Designing a nanobody against ribosomal silencing factor RsfS

The nanobody in this study covers a surface of RsfS from Egibacter rhizosphaerae where beta strands, bearing both acidic and hydrophobic side chains, meet neighbouring helices and loops. All structures and binding outcomes here are computed, and none is measured.

Target sequence: MPARRVLDEAAAAAAAKQGQDLRALDLAELLGLTDYFLLLSATSERQLSTILDEVERRVREIGRRPDRREGTADSGWVVIDYGDVVVHAFLEEQRGFYALERLWADAPDVPLAVSASAR

Starting nanobody: QVQLVETGGGLVQPGGSLRLSCTASGFTYTINMMTWYRQAPGKQRELVAVILAVRDITNYTDSVRGRFTISRDNTKNMVYLQMNSLKPEDTAVYYCNVDGDDSWGQGTQVTVSS

The predicted pose of the binder on its target:
Amino acid sequence: MPARRVLDEAAAAAAAKQGQDLRALDLAELLGLTDYFLLLSATSERQLSTILDEVERRVREIGRRPDRREGTADSGWVVIDYGDVVVHAFLEEQRGFYALERLWADAPDVPLAVSASAR
Amino acid sequence: QVQLVETGGGLVQPGGSLRLSCTASGFTYTINMMTWYRQAPGKQRELVAVILAVRDITNYTDSVRGRFTISRDNTKNMVYLQMNSLKPEDTAVYYCNVDGDDSWGQGTQVTVSS
């Protein structure tokens, strides 16, 4: 399953559950092993959990399971690691979102079809 | 409460090397990111290097890329910064950080002077 297909399904799943600030970074030339980061935020721990459950559900429907899931909703930062795609999901006030954007500011944005990224 | 202790700073000549260490304790959750920052006198604290728990992915600010290496020992919740080819502009107090948290240690002074 291509990494772009996993990225697009994860983004669509997050948007379907009102995920905010969706951004995808193209890291293929920077990292070599991981092709994409998907960044997103949620307004509450409950919404964060709902988004993550939907991401895993829809990506499983296309035949992919995460290699690892790290972090917890109460820490405000959860990572779903598919290998070629890494999903970073944050509570709105978690500074890690900002730090990742700044540290990889040179990574190209990946256009996403979902409306949440227009916010 | 998260507590951060930085060690390994000192006085070195230009071209020298130092290895900084950071011990993080008092956390009850999985750490996703460990970061080194530095602050020179009269300047804002700036990012230096990052390591993510996911696949040990690293990145660096441009001024240190190729000279500094961040690594970690997740069995001991320690992060390291190997600093080679040190320059006077690397002079600063160095701080580690966990997950972008507001908690900070005392830092460790690095001074690069001929």

Numbering runs sequentially along each chain, without an antibody scheme. Target residues are labelled as such, and all others are the nanobody's. Each trial modifies the incumbent, the best design so far.

Trial 1. N32 touches target W77 and hydrogen-bonds to its backbone, N59 bonds to the target's L103 backbone and touches its W104, and G100 grazes target R95. What does N32L/N59H/G100K do?

Prediction: The modelled interaction gets stronger, and this becomes the incumbent. L32 lies against target E70, G71 and W77, H59 keeps the old contacts while adding packing on target L103, and K100 reaches target F97 and Y98. Broader packing probably outweighs the lost hydrogen bond, though no substitution is tested alone.

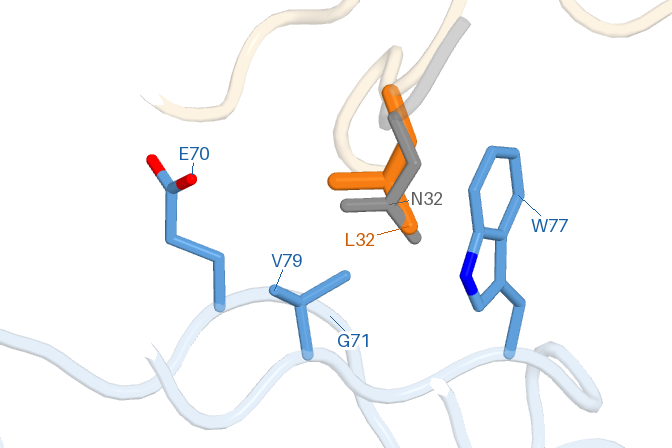
N32L beside target E70, G71, W77 and V79, with the old side chain gray, the new one orange and target residues blue. In every panel, a dashed line is a polar contact in that particular model; only those that persist from model to model count as bonds in the text.

Trial 2. L52 rests on target F37 and W104, R55 forms salt bridges with target D67 and D81, and D101 has no steady partner. How does L52G/R55P/D101T fare?

Prediction: Modelled binding is far weaker, and no reliable pose emerges. Removing both a hydrophobic side chain and a paired charge from CDR2 is a plausible cause.

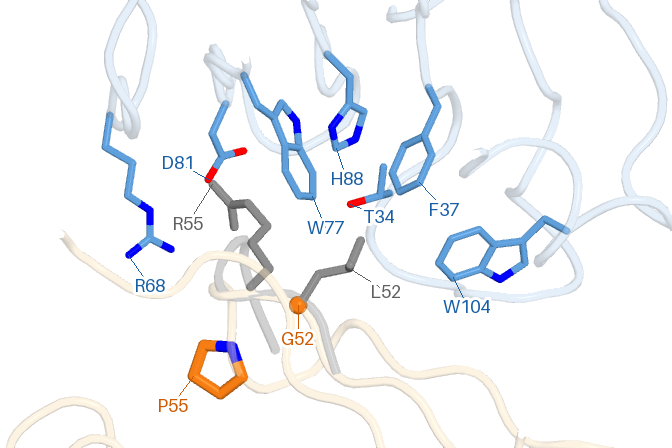
R55P and L52G overlaid on the incumbent's pose, near target F37, D81 and W104.

Trial 3. V50 contacts target L103, while A53 only brushes target E70. What follows from V50I/A53T?

Prediction: The pair is predicted to boost binding and is carried forward. Both residues keep the same partners, so the contacts do not explain the gain.

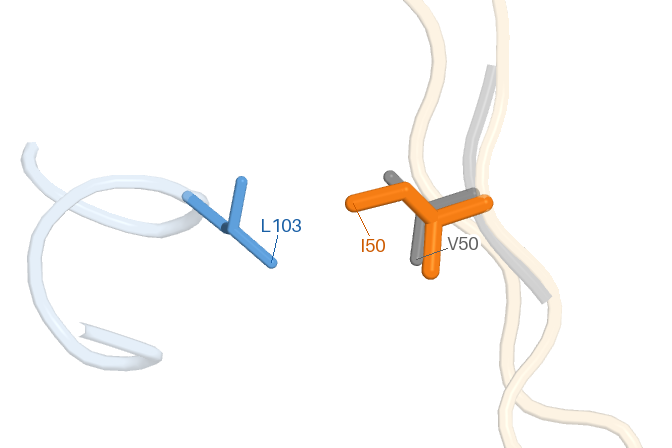
V50I beside target L103.

Trial 4. L32 now lies across target E70, G71, W77 and V79, R55 pairs with target D67 and D81, and T58 skims target W104. What about L32I/R55Y/T58S?

Prediction: The modelled interaction gets much weaker, and the nanobody cannot be placed with confidence. Tyrosine cannot form arginine's salt bridges, a likely cost, although the other substitutions may contribute.

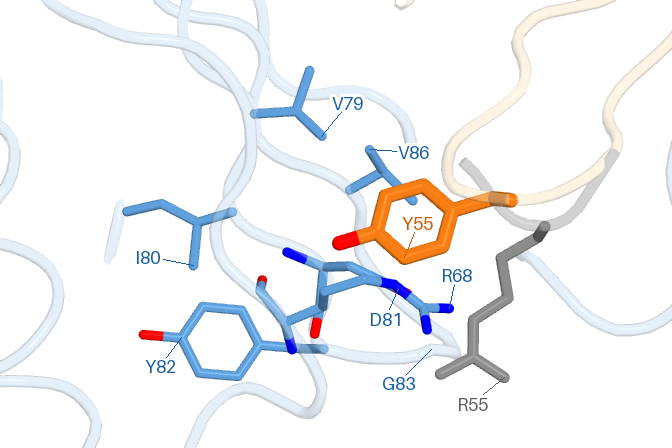
R55Y overlaid on the incumbent's pose, near target R68, D81 and G83.

Trial 5. With leucine against target E70, G71, W77 and V79, what does L32F do alone?

Prediction: It is predicted to diminish binding. Phenylalanine touches the same residues, suggesting that its larger, flat ring fits them less comfortably.

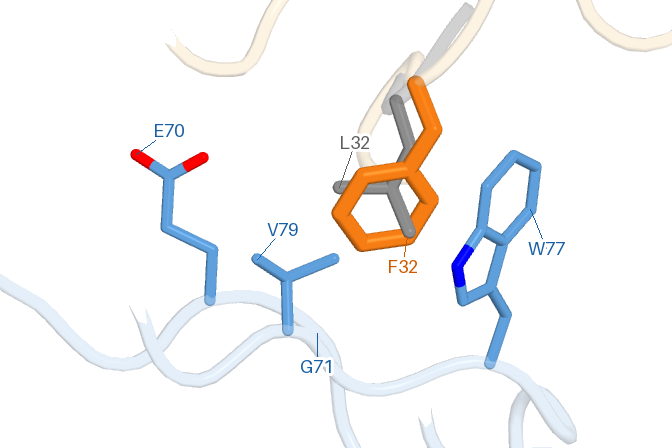
L32F with target E70, G71, W77 and V79.

Trial 6. L32 covers that same patch, and H59 sits against target L103 and W104, bonding to the former's backbone. What happens with L32N/H59N?

Prediction: The modelled interaction gets weaker. N32 regains its bond to the target W77 backbone but leaves target E70, G71 and V79. N59 keeps its hydrogen bond but no longer packs against target L103. Packing appears to be worth more here than an added polar bond.

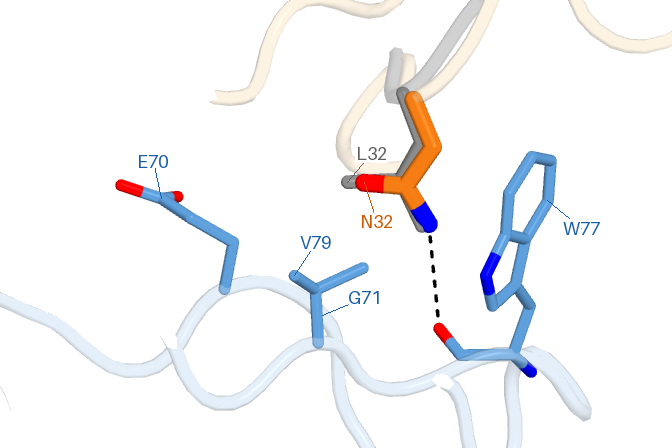
L32N with target E70, G71, W77 and V79.

Trial 7. V54 meets target V79, D81 and V86, and I57 meets target L31, F37 and W104. What is the effect of V54I/I57P?

Prediction: Modelled binding is about level, so the incumbent stays. I54 trades target V86 for target R68 and E70, and P57 keeps isoleucine's partners. T58 gains a backbone hydrogen bond to target W104, while L32 loses target E70 and G71. The gains and losses may cancel.

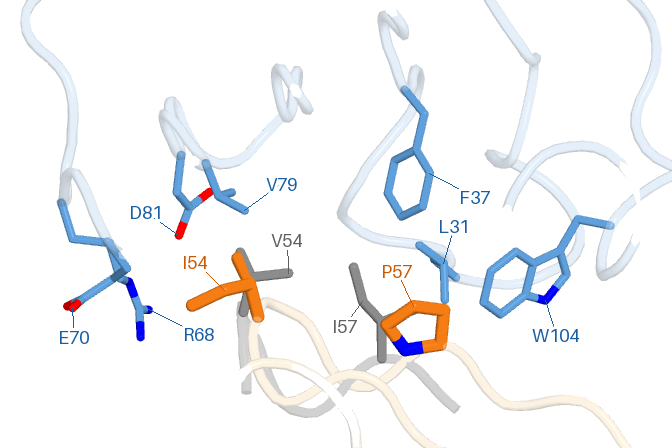
V54I and I57P among target L31, F37, E70, V79, D81 and W104.

Trial 8. L32 sits on the patch around target W77, while K100 lies along target F97 and Y98 and bonds to the former's backbone. How does L32Y/K100Y compare?

Prediction: Expected binding falls sharply, leaving no trustworthy pose. Tyrosine at 32 may share phenylalanine's apparent misfit, but its effect cannot be separated from the loss of lysine.

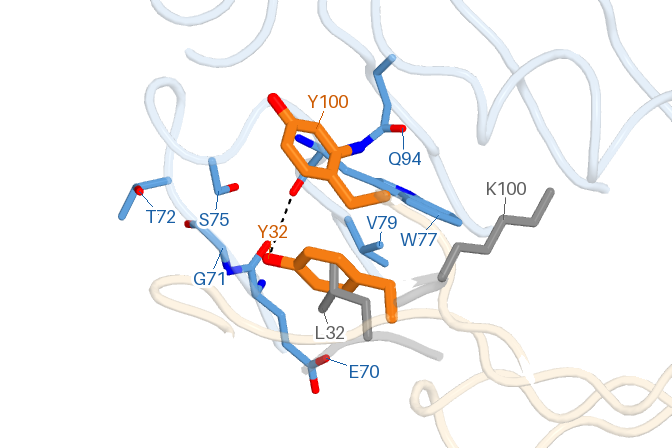
L32Y and K100Y with target E70, S75, W77 and Q94.

Trial 9. T30 scarcely reaches target G71, L52 contacts target F37 and W104, and D99 touches target Y98 and shares a backbone hydrogen bond with it. What does T30R/L52I/D99G do?

Prediction: It is predicted to diminish binding greatly. R30 gains a salt bridge to target E70, but I52 exchanges target F37 for target L100, G99 hardly touches the target, and K100 loses target Y98. The new charge pair apparently cannot repay the lost aromatic contacts and backbone bond.

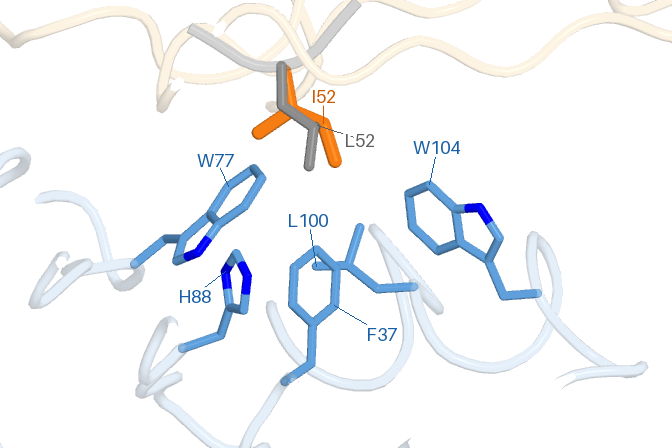
L52I with target F37, L100 and W104.

Trial 10. L52 leans on target F37 and W104, and R55 engages target D67 and D81. What comes of L52F/R55Y?

Prediction: The modelled interaction gets far weaker, with no dependable placement. Losing the positive charge is a likely reason, and a ring at 52 might add crowding.

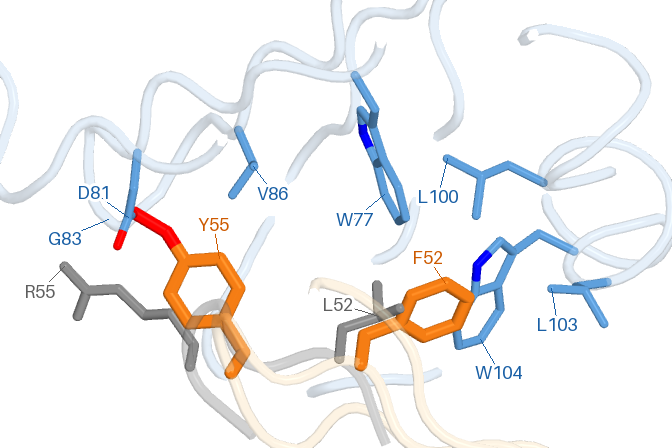
R55Y and L52F overlaid on the incumbent's pose, near target D81, L100 and W104.

Trial 11. K100 runs along target F97 and Y98, hydrogen-bonding to the backbone there. What does K100L change?

Prediction: The modelled interaction gets weaker. Leucine instead contacts target R95, with a backbone hydrogen bond, and M33 also loses target Y98. Despite new contacts elsewhere, lysine's long chain and polar tip seem better suited to this helix.

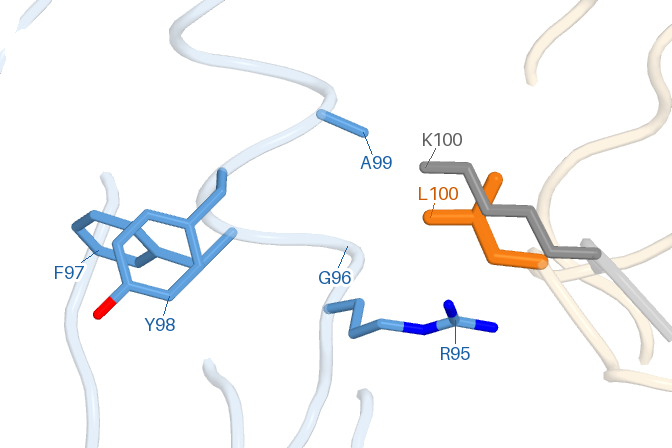
K100L with target R95, F97 and Y98.

Trial 12. L32 occupies the target W77 patch, R55 bridges target D67 and D81, and H59 bonds to the target L103 backbone. How does L32R/R55K/H59I fare?

Prediction: Computed binding drops steeply, and the pose shifts. R32 hydrogen-bonds to target S75 and the target W77 backbone, but K55 touches only target G83, and I59 loses histidine's bond. In this combination, a positive charge at 55 is not enough to preserve the salt bridges, perhaps because arginine's reach matters.

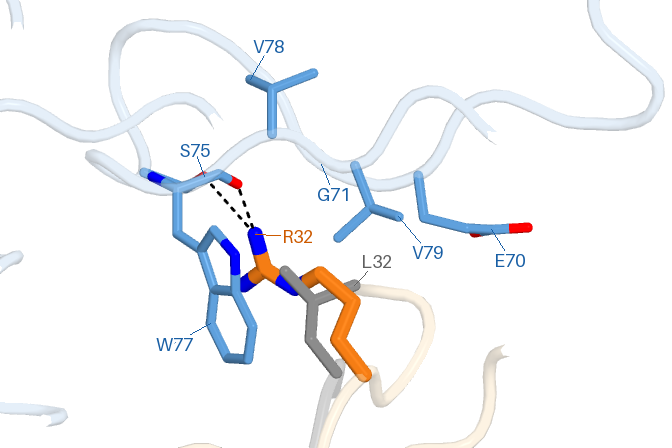
L32R with target S75, W77 and V79.

Trial 13. R55 pairs with target D67 and D81, and D99 lies against target Y98. What results from R55F/D99I?

Prediction: The modelled interaction gets much weaker, and its geometry is uncertain. Lost salt bridges are again the suspected cause. Every variant lacking R55 fares this poorly, though each carries other substitutions.

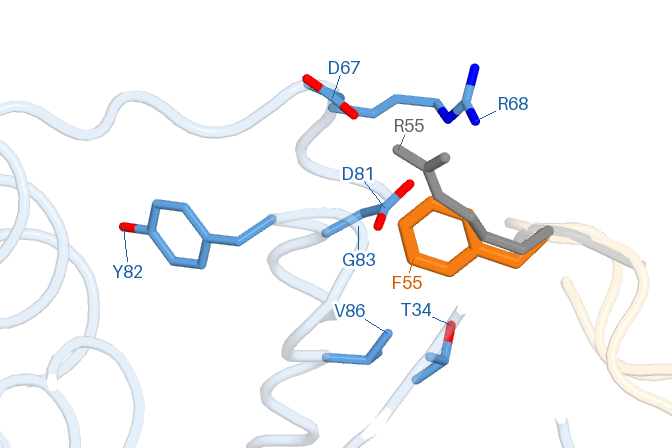
R55F overlaid on the incumbent's pose, near target D67, D81 and G83.

Trial 14. H59 contacts target L103 and W104 and bonds to the former's backbone. What does H59W do?

Prediction: Expected binding is essentially unchanged, and histidine stays. Tryptophan makes the same contacts, probably because it too offers a ring with a hydrogen-bond donor.

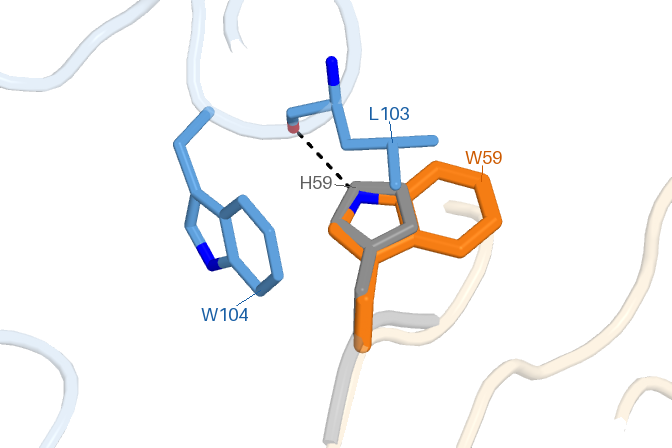
H59W beside target L103 and W104.

Trial 15. D99 has both packing and a backbone hydrogen bond with target Y98. What is the effect of D99N?

Prediction: It is predicted to boost binding and joins the incumbent. N99 keeps the bond without the packing, and T30 settles against target G71. A neutral amide may be easier than a carboxylate to shield from water. Glycine and isoleucine also remove the charge, but their accompanying substitutions prevent a fair comparison.

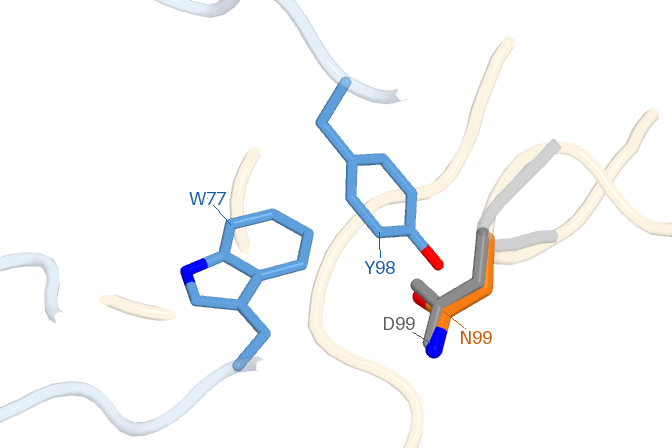
D99N beside target W77 and Y98.

Trial 16. N99 shares a backbone hydrogen bond with target Y98. How does N99Q compare?

Prediction: The modelled interaction holds about steady, so asparagine remains. Glutamine keeps the bond and adds packing against target W77 and Y98 without clear benefit, suggesting that either amide serves.

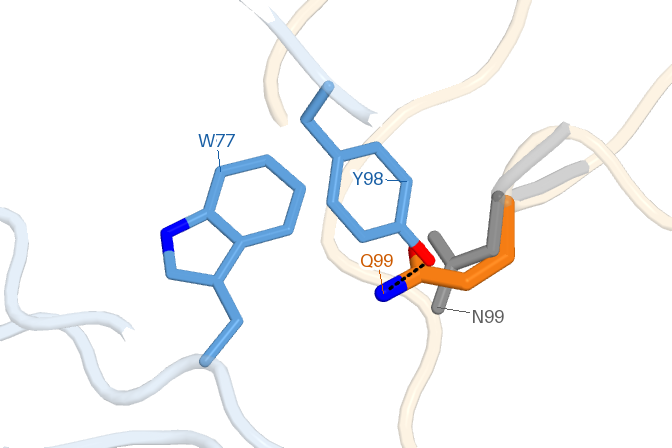
N99Q beside target W77 and Y98.

The best design overall comes from trial 15 and carries N32L/V50I/A53T/N59H/D99N/G100K. Its modelled interaction is far stronger than the starting nanobody's, and its interface is confidently predicted.

Final sequence: QVQLVETGGGLVQPGGSLRLSCTASGFTYTILMMTWYRQAPGKQRELVAIILTVRDITHYTDSVRGRFTISRDNTKNMVYLQMNSLKPEDTAVYYCNVNKDDSWGQGTQVTVSS

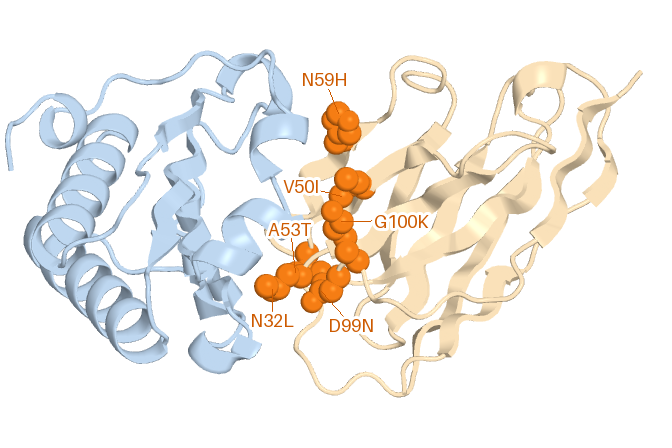
The whole final complex, with the target pale blue, the nanobody pale orange and side chains that differ from the start as orange spheres.

The predictions favor a binder with a broad set of medium-sized hydrophobic side chains. L32 and M33 cover target W77, I50 meets target L103, L52 and I57 share target F37 and W104, and V54 rests on target V79 and V86. Alongside these, they favor arginine at 55 for target D67 and D81, a hydrogen-bonding ring at 59 for target L103, a neutral amide at 99, and lysine at 100 along target F97 and Y98.

The predictions argue directly against phenylalanine at 32, aspartate at 99 and leucine at 100. They also discourage replacing L52 or R55, although that evidence comes only from combined substitutions.